# Designing a nanobody against the phage transcriptional regulator AlpA

Target, AlpA from Pseudomonadota: MQVISTISPAQPTHQAERPALPETGFVRQKLLLRFIPFSKSTLWRRVNAGGFPAPIRLSRGITVWRAEDVRRWIAEQN

Starting nanobody, numbered sequentially along the chain: QVQLQESGGGLVQAGGSLRLSCAASGGTISNMAMGWFRQAPGKEREFVAASTAYGGNTYYADSVRGRFTISRDNAKNTVYLEMNSLKPEDTAVYYCAADIRGGLLSVLESDYQFWGQGTQVTVSS

Modelled complex:
């Protein structure tokens, strides 16, 4: 991803669909990993060490993160 | 190995408050995710609340959100469930549970390896 941190205008609107991190609600692991620079193993290492927001297991096979928590974590990385 | 013992249950009038305690021995709750579940007569045991090992993250069933609070005192190796604005529908045996993995807020009973014996809460109308 080529980004100049402070001045770069938004990337071209003509790129293929980019998923967006919702402002509220839940996101699953696959979508989450598109927004953060973690491998799956790094994600779980950080979760288990308390260095990333805790996921919620809502049912067998469904584990989600609150979008608000992820957004807050991203903002704190400035 | 890890043993959990609930206490603080009893009979309370609707609208009242009650605080449940879950004392742990044989292990340290600071490393564990802790949960509360409840079972009314004739019903499946259901999730109530959970707290991660670091205590900063919590999750509640919709039916109790805003009325119940899970908290912990690591020095006393004890987790609490403060229950306010109690309703007759809250009548159940309440169980404390522990997940040694620590980082997950799970509503699934199968994610918890250690369980208490339960304490009865009865809310009269």
């Amino acid at each position: 991803m080529q980004v100049i941190s402070t001045i770069s205008p938004a990337q071209p609107t003509h790129q293929a669909e980019r998923p967006a991190l919702p402002e509220t609600g839940f996101v699953r692991q696959k979508l989450l990993l598109r927004f953060i620079p973690f491998s799956k193993s790094t994600l779980w290492r950080r979760v288990n060490a308390g260095g990333f927001p805790a996921p919620i297991r809502l049912s067998r096979g469904i584990t989600v993160w609150r979008a608000e928590d992820v957004r807050r974590w991203i903002a704190e990385q400035n | 190995q890890v043993q959990l013992q609930e206490s603080g249950g009893g009979l309370v009038q609707a609208g009242g408050s009650l605080r449940l305690s879950c004392a742990a021995s044989g292990g340290t709750i600071s490393n564990m995710a802790m949960g509360w579940f409840r079972q009314a007569p004739g019903k499946e045991r259901e999730f109530v609340a959970a707290s991660t090992a670091y205590g900063g993250n919590t999750y509640y069933a919709d039916s109790v959100r805003g009325r119940f609070t899970i908290s912990r005192d690591n020095a006393k190796n004890t987790v609490y469930l403060e229950m306010n604005s109690l309703k007759p529908e809250d009548t159940a045996v309440y169980y404390c549970a522990a997940d040694i993995r620590g980082g997950l807020l799970s509503v699934l009973e199968s994610d918890y390896q250690f369980w208490g014996q339960g304490t009865q809460v009865t809310v009269s109308s």

Every structure and outcome here reflects a computer model's view of the interface, and none is a laboratory measurement.

## The CDR2 and CDR3 loops

Problem: Is the Y54W, L104I variant predicted to bind worse than the starting nanobody?

Solution: No, better, and it becomes the incumbent. Like the tyrosine, W54 in CDR2 rests on target A49 and G50, but its larger ring also reaches N48. In CDR3, I104 leaves target P55 and R57 for W44, a natural partner for a hydrophobic side chain. Either change could account for the gain.

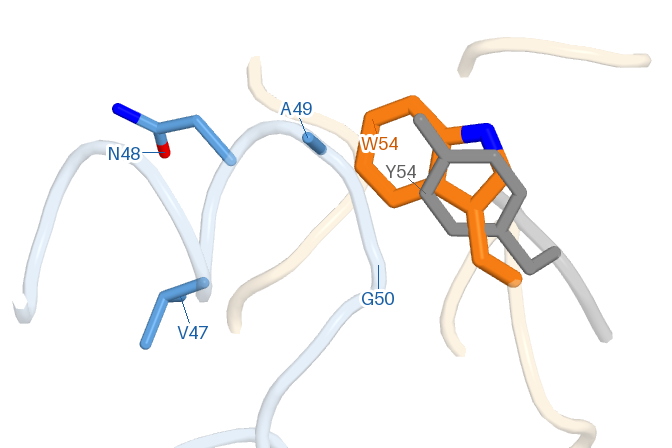
Y54W beside target V47, N48, A49 and G50, with the old side chain gray, the new one orange and the target blue. Dashes in these pictures mark polar contacts in a single prediction; the discussion ignores those that don't recur across predictions.

Problem: Do W54P and I104Y help or hurt predicted binding?

Solution: They hurt. P54 keeps target A49 and G50 but loses N48, while Y104 adds target P55, R57 and T63 to W44. Broader contact evidently guarantees nothing, and proline may constrain CDR2 unfavorably.

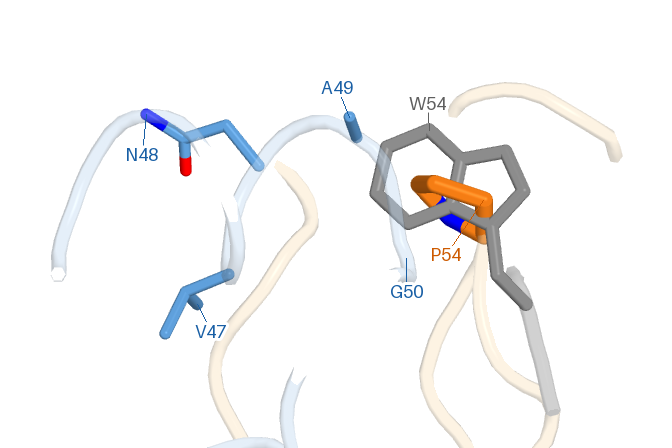
W54P beside target V47, N48, A49 and G50.

Problem: Would ordering G55R with G103A be expected to give a better binder?

Solution: Yes, and both carry forward. Binder G103 only grazes target V47, A54 and P55, whereas A103 sets its methyl against N48, which W54 gives up. Position 55 has no stable contact with either side chain. Binder R65 and R101 also cease to lie near target R66 and R57, so reduced repulsion may contribute.

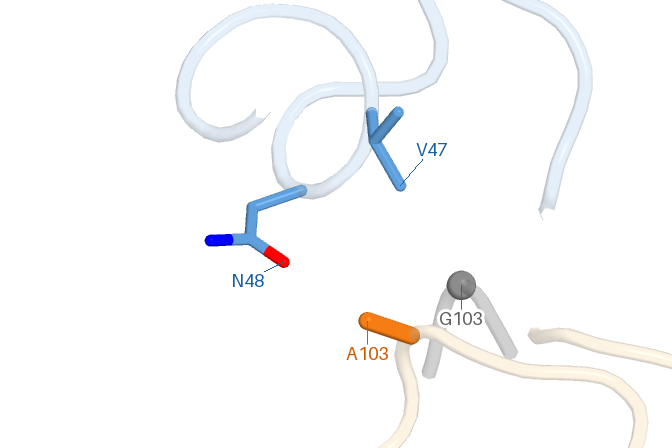
G103A beside target V47 and N48.

Problem: Does the N57F, Y59K variant weaken or strengthen the modelled association?

Solution: It weakens it greatly. In CDR2, F57 touches target P53 and A54 but cannot make asparagine's hydrogen bond to the A54 backbone. K59 retains target I56, loses F26 and brings a positive charge near target R66. Both changes are plausibly costly.

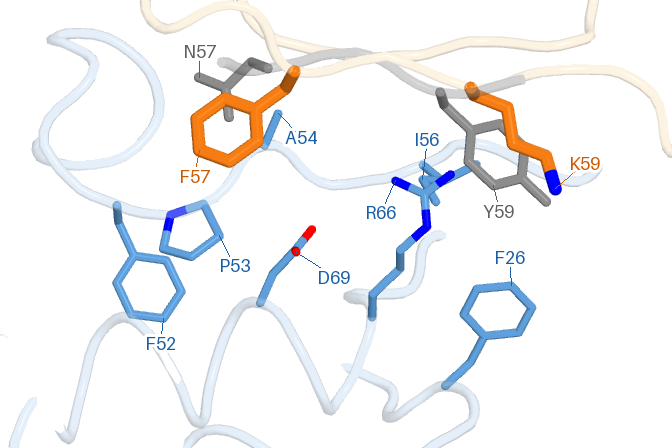
N57F and Y59K among target F26, F52, P53, A54, I56, R66 and D69.

## Along the target's I56–S59 strand

Problem: Is the L105E, L108I variant predicted to bind worse than the incumbent?

Solution: Yes, far worse, and the model cannot place it reliably. In the incumbent's CDR3, L105 nestles against target A54 and I56 while its backbone hydrogen-bonds to those of P55 and R57. L108 lies on target R57 and S59. Putting a charge in leucine's nonpolar site seems the likelier culprit.

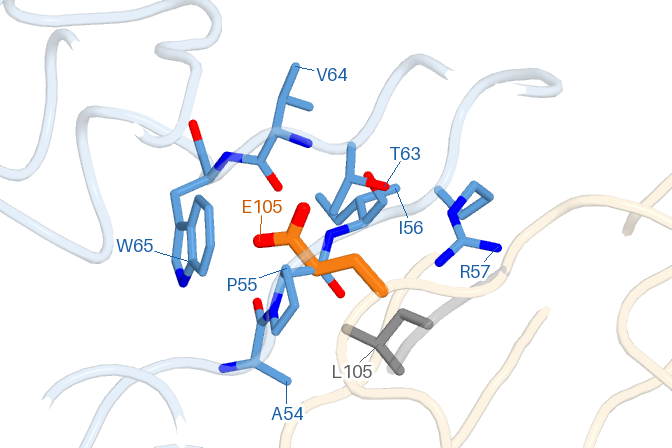
L105E laid onto the earlier design's pose, with target A54, P55, I56, R57, T63, V64 and W65.

Problem: Do L105R and D111E help or hurt in the prediction?

Solution: They hurt badly, leaving no trustworthy pose. Arginine brings the opposite charge to the same nonpolar site. In CDR3, D111 forms a salt bridge with target R57, and glutamate's extra length could upset that geometry despite preserving the charge.

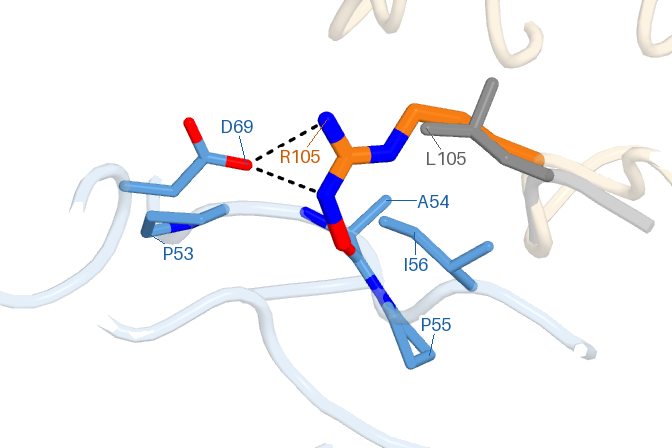
L105R with target P53, A54, P55, I56 and D69.

## CDR2 near target A54 and R66

Problem: Would ordering N57I with T58D give a better predicted binder?

Solution: No, a worse one. Binder I57 touches target P53, A54 and D69 but forfeits the hydrogen bond to A54, and L105 loses contact with A54 too. Binder D58 preserves threonine's backbone hydrogen bond to target R66. As with N57F, extra packing appears not to replace asparagine's polar contact, though T58D may share the blame.

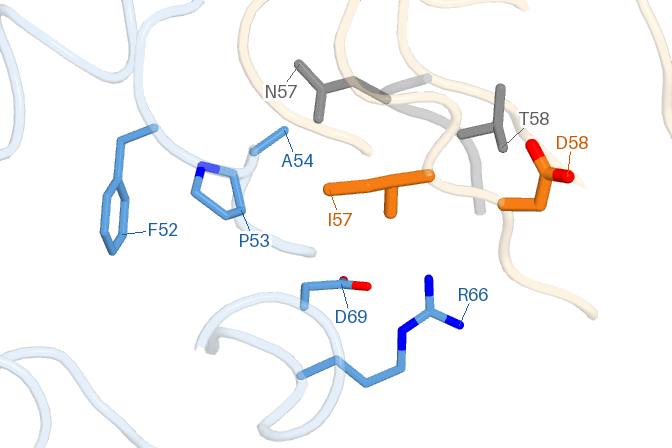
N57I and T58D with target F52, P53, A54, R66 and D69.

## Around target A54 to R60

Problem: Does the L105F, D111G variant weaken or strengthen the computed association?

Solution: It weakens it sharply, and no convincing arrangement emerges. Phenylalanine is hydrophobic, but its ring may not fit leucine's place against target A54 and I56. Glycine removes the side chain that pairs with target R57, so the two effects cannot be separated.

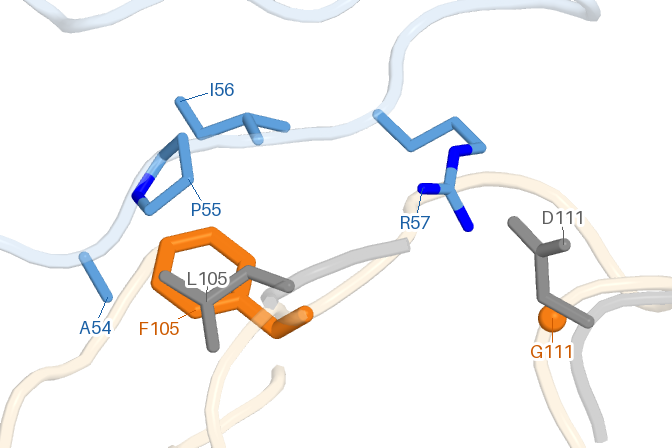
L105F and D111G with target A54, P55, I56 and R57.

Problem: Is the T52E, L105T variant expected to bind worse than the incumbent?

Solution: Yes, much worse, with its position on the target unresolved. Binder T52 in CDR2 just brushes target A54, and glutamate would add a charge beside that methyl group. T105 is shorter and more polar than leucine, so it probably covers target A54 and I56 poorly.

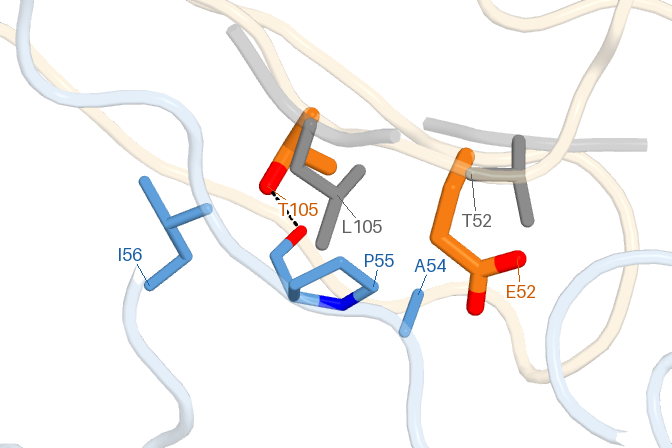
L105T and T52E with target A54, P55 and I56.

Problem: Do T58S and V107W help or hurt modelled binding?

Solution: They hurt severely. Yet binder S58 keeps the backbone hydrogen bond to target R66, and W107 in CDR3 keeps both valine's backbone pairing with target R57 and its packing on L58. The contacts do not explain this drop.

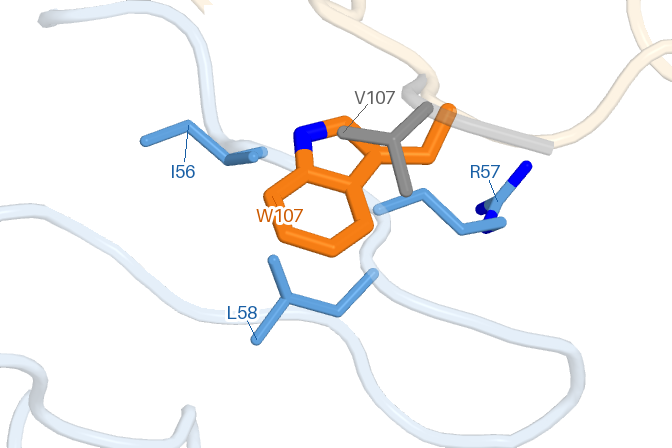
V107W beside target I56, R57 and L58.

Problem: Would ordering T58D with L108D be expected to improve on the incumbent?

Solution: No, it gives a worse binder. Binder D58 again holds the backbone hydrogen bond to target R66. L108 lies against target R57 and S59, whereas D108 only skims them and R60. Nearby arginines might seem to invite an acid, but lost packing may matter more. T58D, present in both weaker aspartate variants at position 58, remains a suspect too.

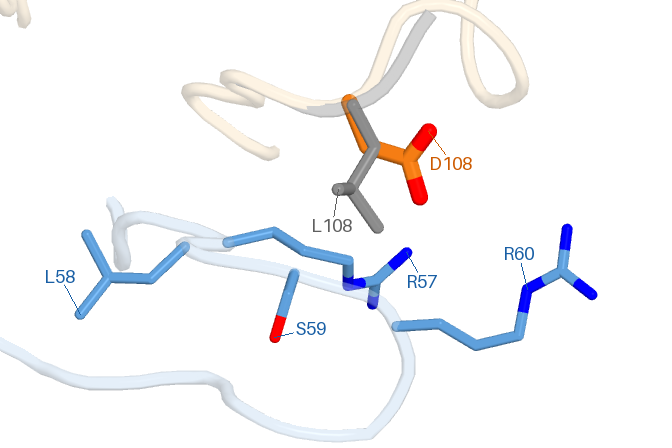
L108D beside target R57, L58, S59 and R60.

Problem: Does the W54L, L108I variant weaken or strengthen the predicted association?

Solution: It strengthens it, and this becomes the incumbent. I108 stays on target R57 and S59 and adds R60. The smaller L54 keeps target A49 but releases G50. Binder R55 now hydrogen-bonds to the G50 backbone and rests on target F52 and P53, perhaps using space that tryptophan vacates, while I104 loses target R57. Neither substitution can claim sole credit, but L108I's presence here further implicates L105E in their earlier pairing.

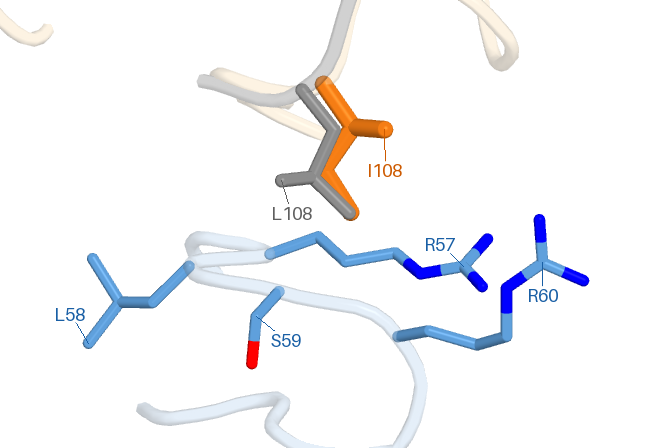
L108I beside target R57, L58, S59 and R60.

## CDR2 and the target's arginines

Problem: Is the R55V, Y59E variant modelled as binding worse than the incumbent?

Solution: Yes, far worse. Binder V55 makes no lasting contact, giving up arginine's hold on target G50, F52 and P53. E59 gains a salt bridge with target R66 and keeps I56, but loses F26 and L58. Binder T52, L54 and T58 also lose contacts, suggesting a loosening of CDR2 that the new charge pair cannot offset.

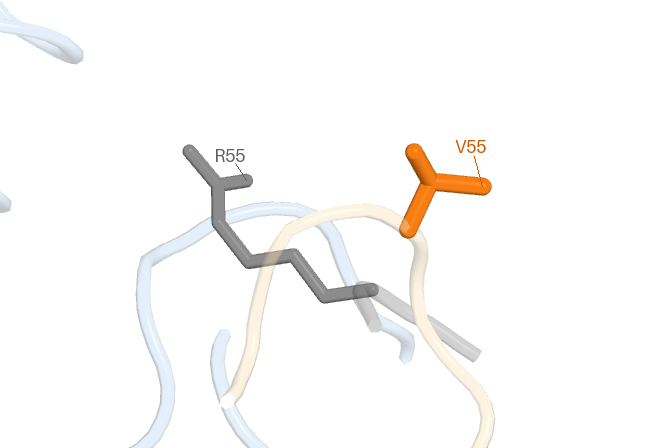
R55V, with the old binder laid onto the new pose and no target residue close enough to draw.

Problem: Do T52I and D111N help or hurt computed binding?

Solution: They hurt greatly, and the pose becomes uncertain. Binder D111 both leans on target R57 and pairs with its charge, and asparagine, though similar in shape, cannot form that salt bridge. Isoleucine may also crowd target A54, against which the incumbent's T52 sits.

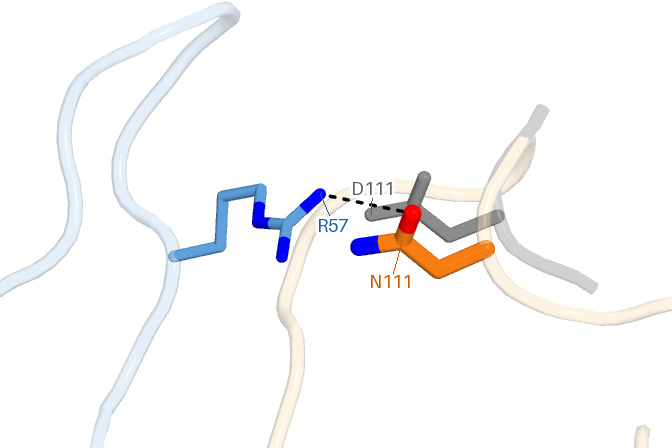
D111N beside target R57.

Problem: Would ordering Y59G with S110T give a better predicted binder?

Solution: No, a far worse one that the model cannot confidently place. Glycine removes the ring covering target F26, I56 and L58. Binder S110 in CDR3 has only glancing contact with target R60, so the missing tyrosine is the more probable cause.

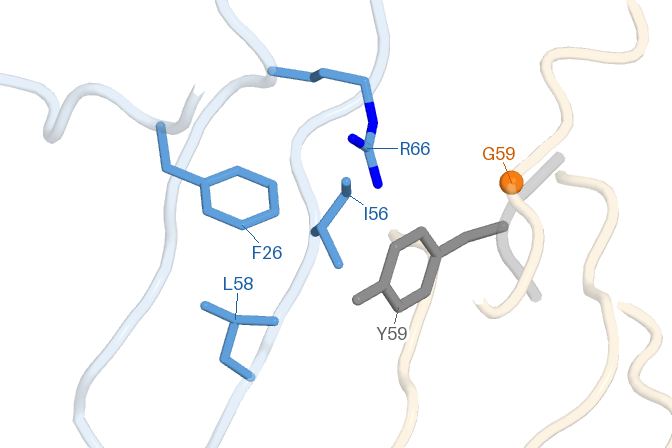
Y59G with target F26, I56, L58 and R66.

Problem: Does the R101Y, L105V variant weaken or strengthen the modelled association?

Solution: It weakens it drastically, again without a dependable pose. Replacing R101 in CDR3 removes a positive charge near target R57, which might be expected to help. However, valine is shorter than leucine and branches closer to the backbone, so it may fit target A54 and I56 poorly.

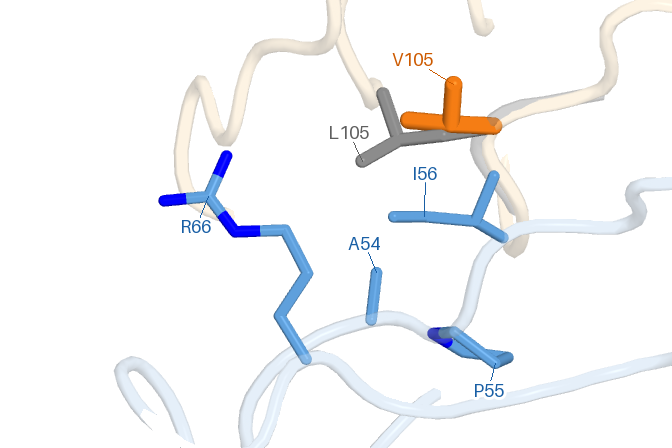
L105V with target A54, P55, I56 and R66.

## What AlpA wants from a binder

The best design carries Y54L, G55R, G103A, L104I and L108I. It is predicted to bind far better than the starting nanobody, with a confidently modelled interface.

Its sequence: QVQLQESGGGLVQAGGSLRLSCAASGGTISNMAMGWFRQAPGKEREFVAASTALRGNTYYADSVRGRFTISRDNAKNTVYLEMNSLKPEDTAVYYCAADIRGAILSVIESDYQFWGQGTQVTVSS

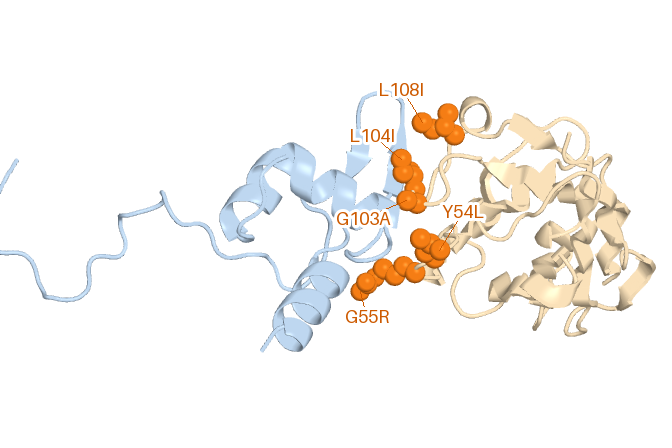
The whole final complex, with the target pale blue, the binder pale orange and side chains that differ from the start as orange spheres.

In CDR3, the predictions favor backbone pairing of L105 and V107 with the target's P55–R57 stretch. They prefer leucine at 105 against target A54 and I56, and aspartate at 111 opposite target R57. Modest nonpolar side chains complete this surface: A103 on target V47, I104 on W44, V107 on L58 and I108 along R57, S59 and R60.

In CDR2, they favor an aromatic Y59 over target F26, I56 and L58, with R55 and N57 hydrogen-bonding to the backbone of target G50 and A54. Leucine at 54 accompanies an engaged R55, and threonine remains the choice at 52 and 58.

The predictions argue against replacing binder L105, D111 or Y59, making position 57 hydrophobic, or trading packing for charge near the target's arginines. Because substitutions always come in pairs, each preference is an inference, best supported where several different replacements all fare poorly.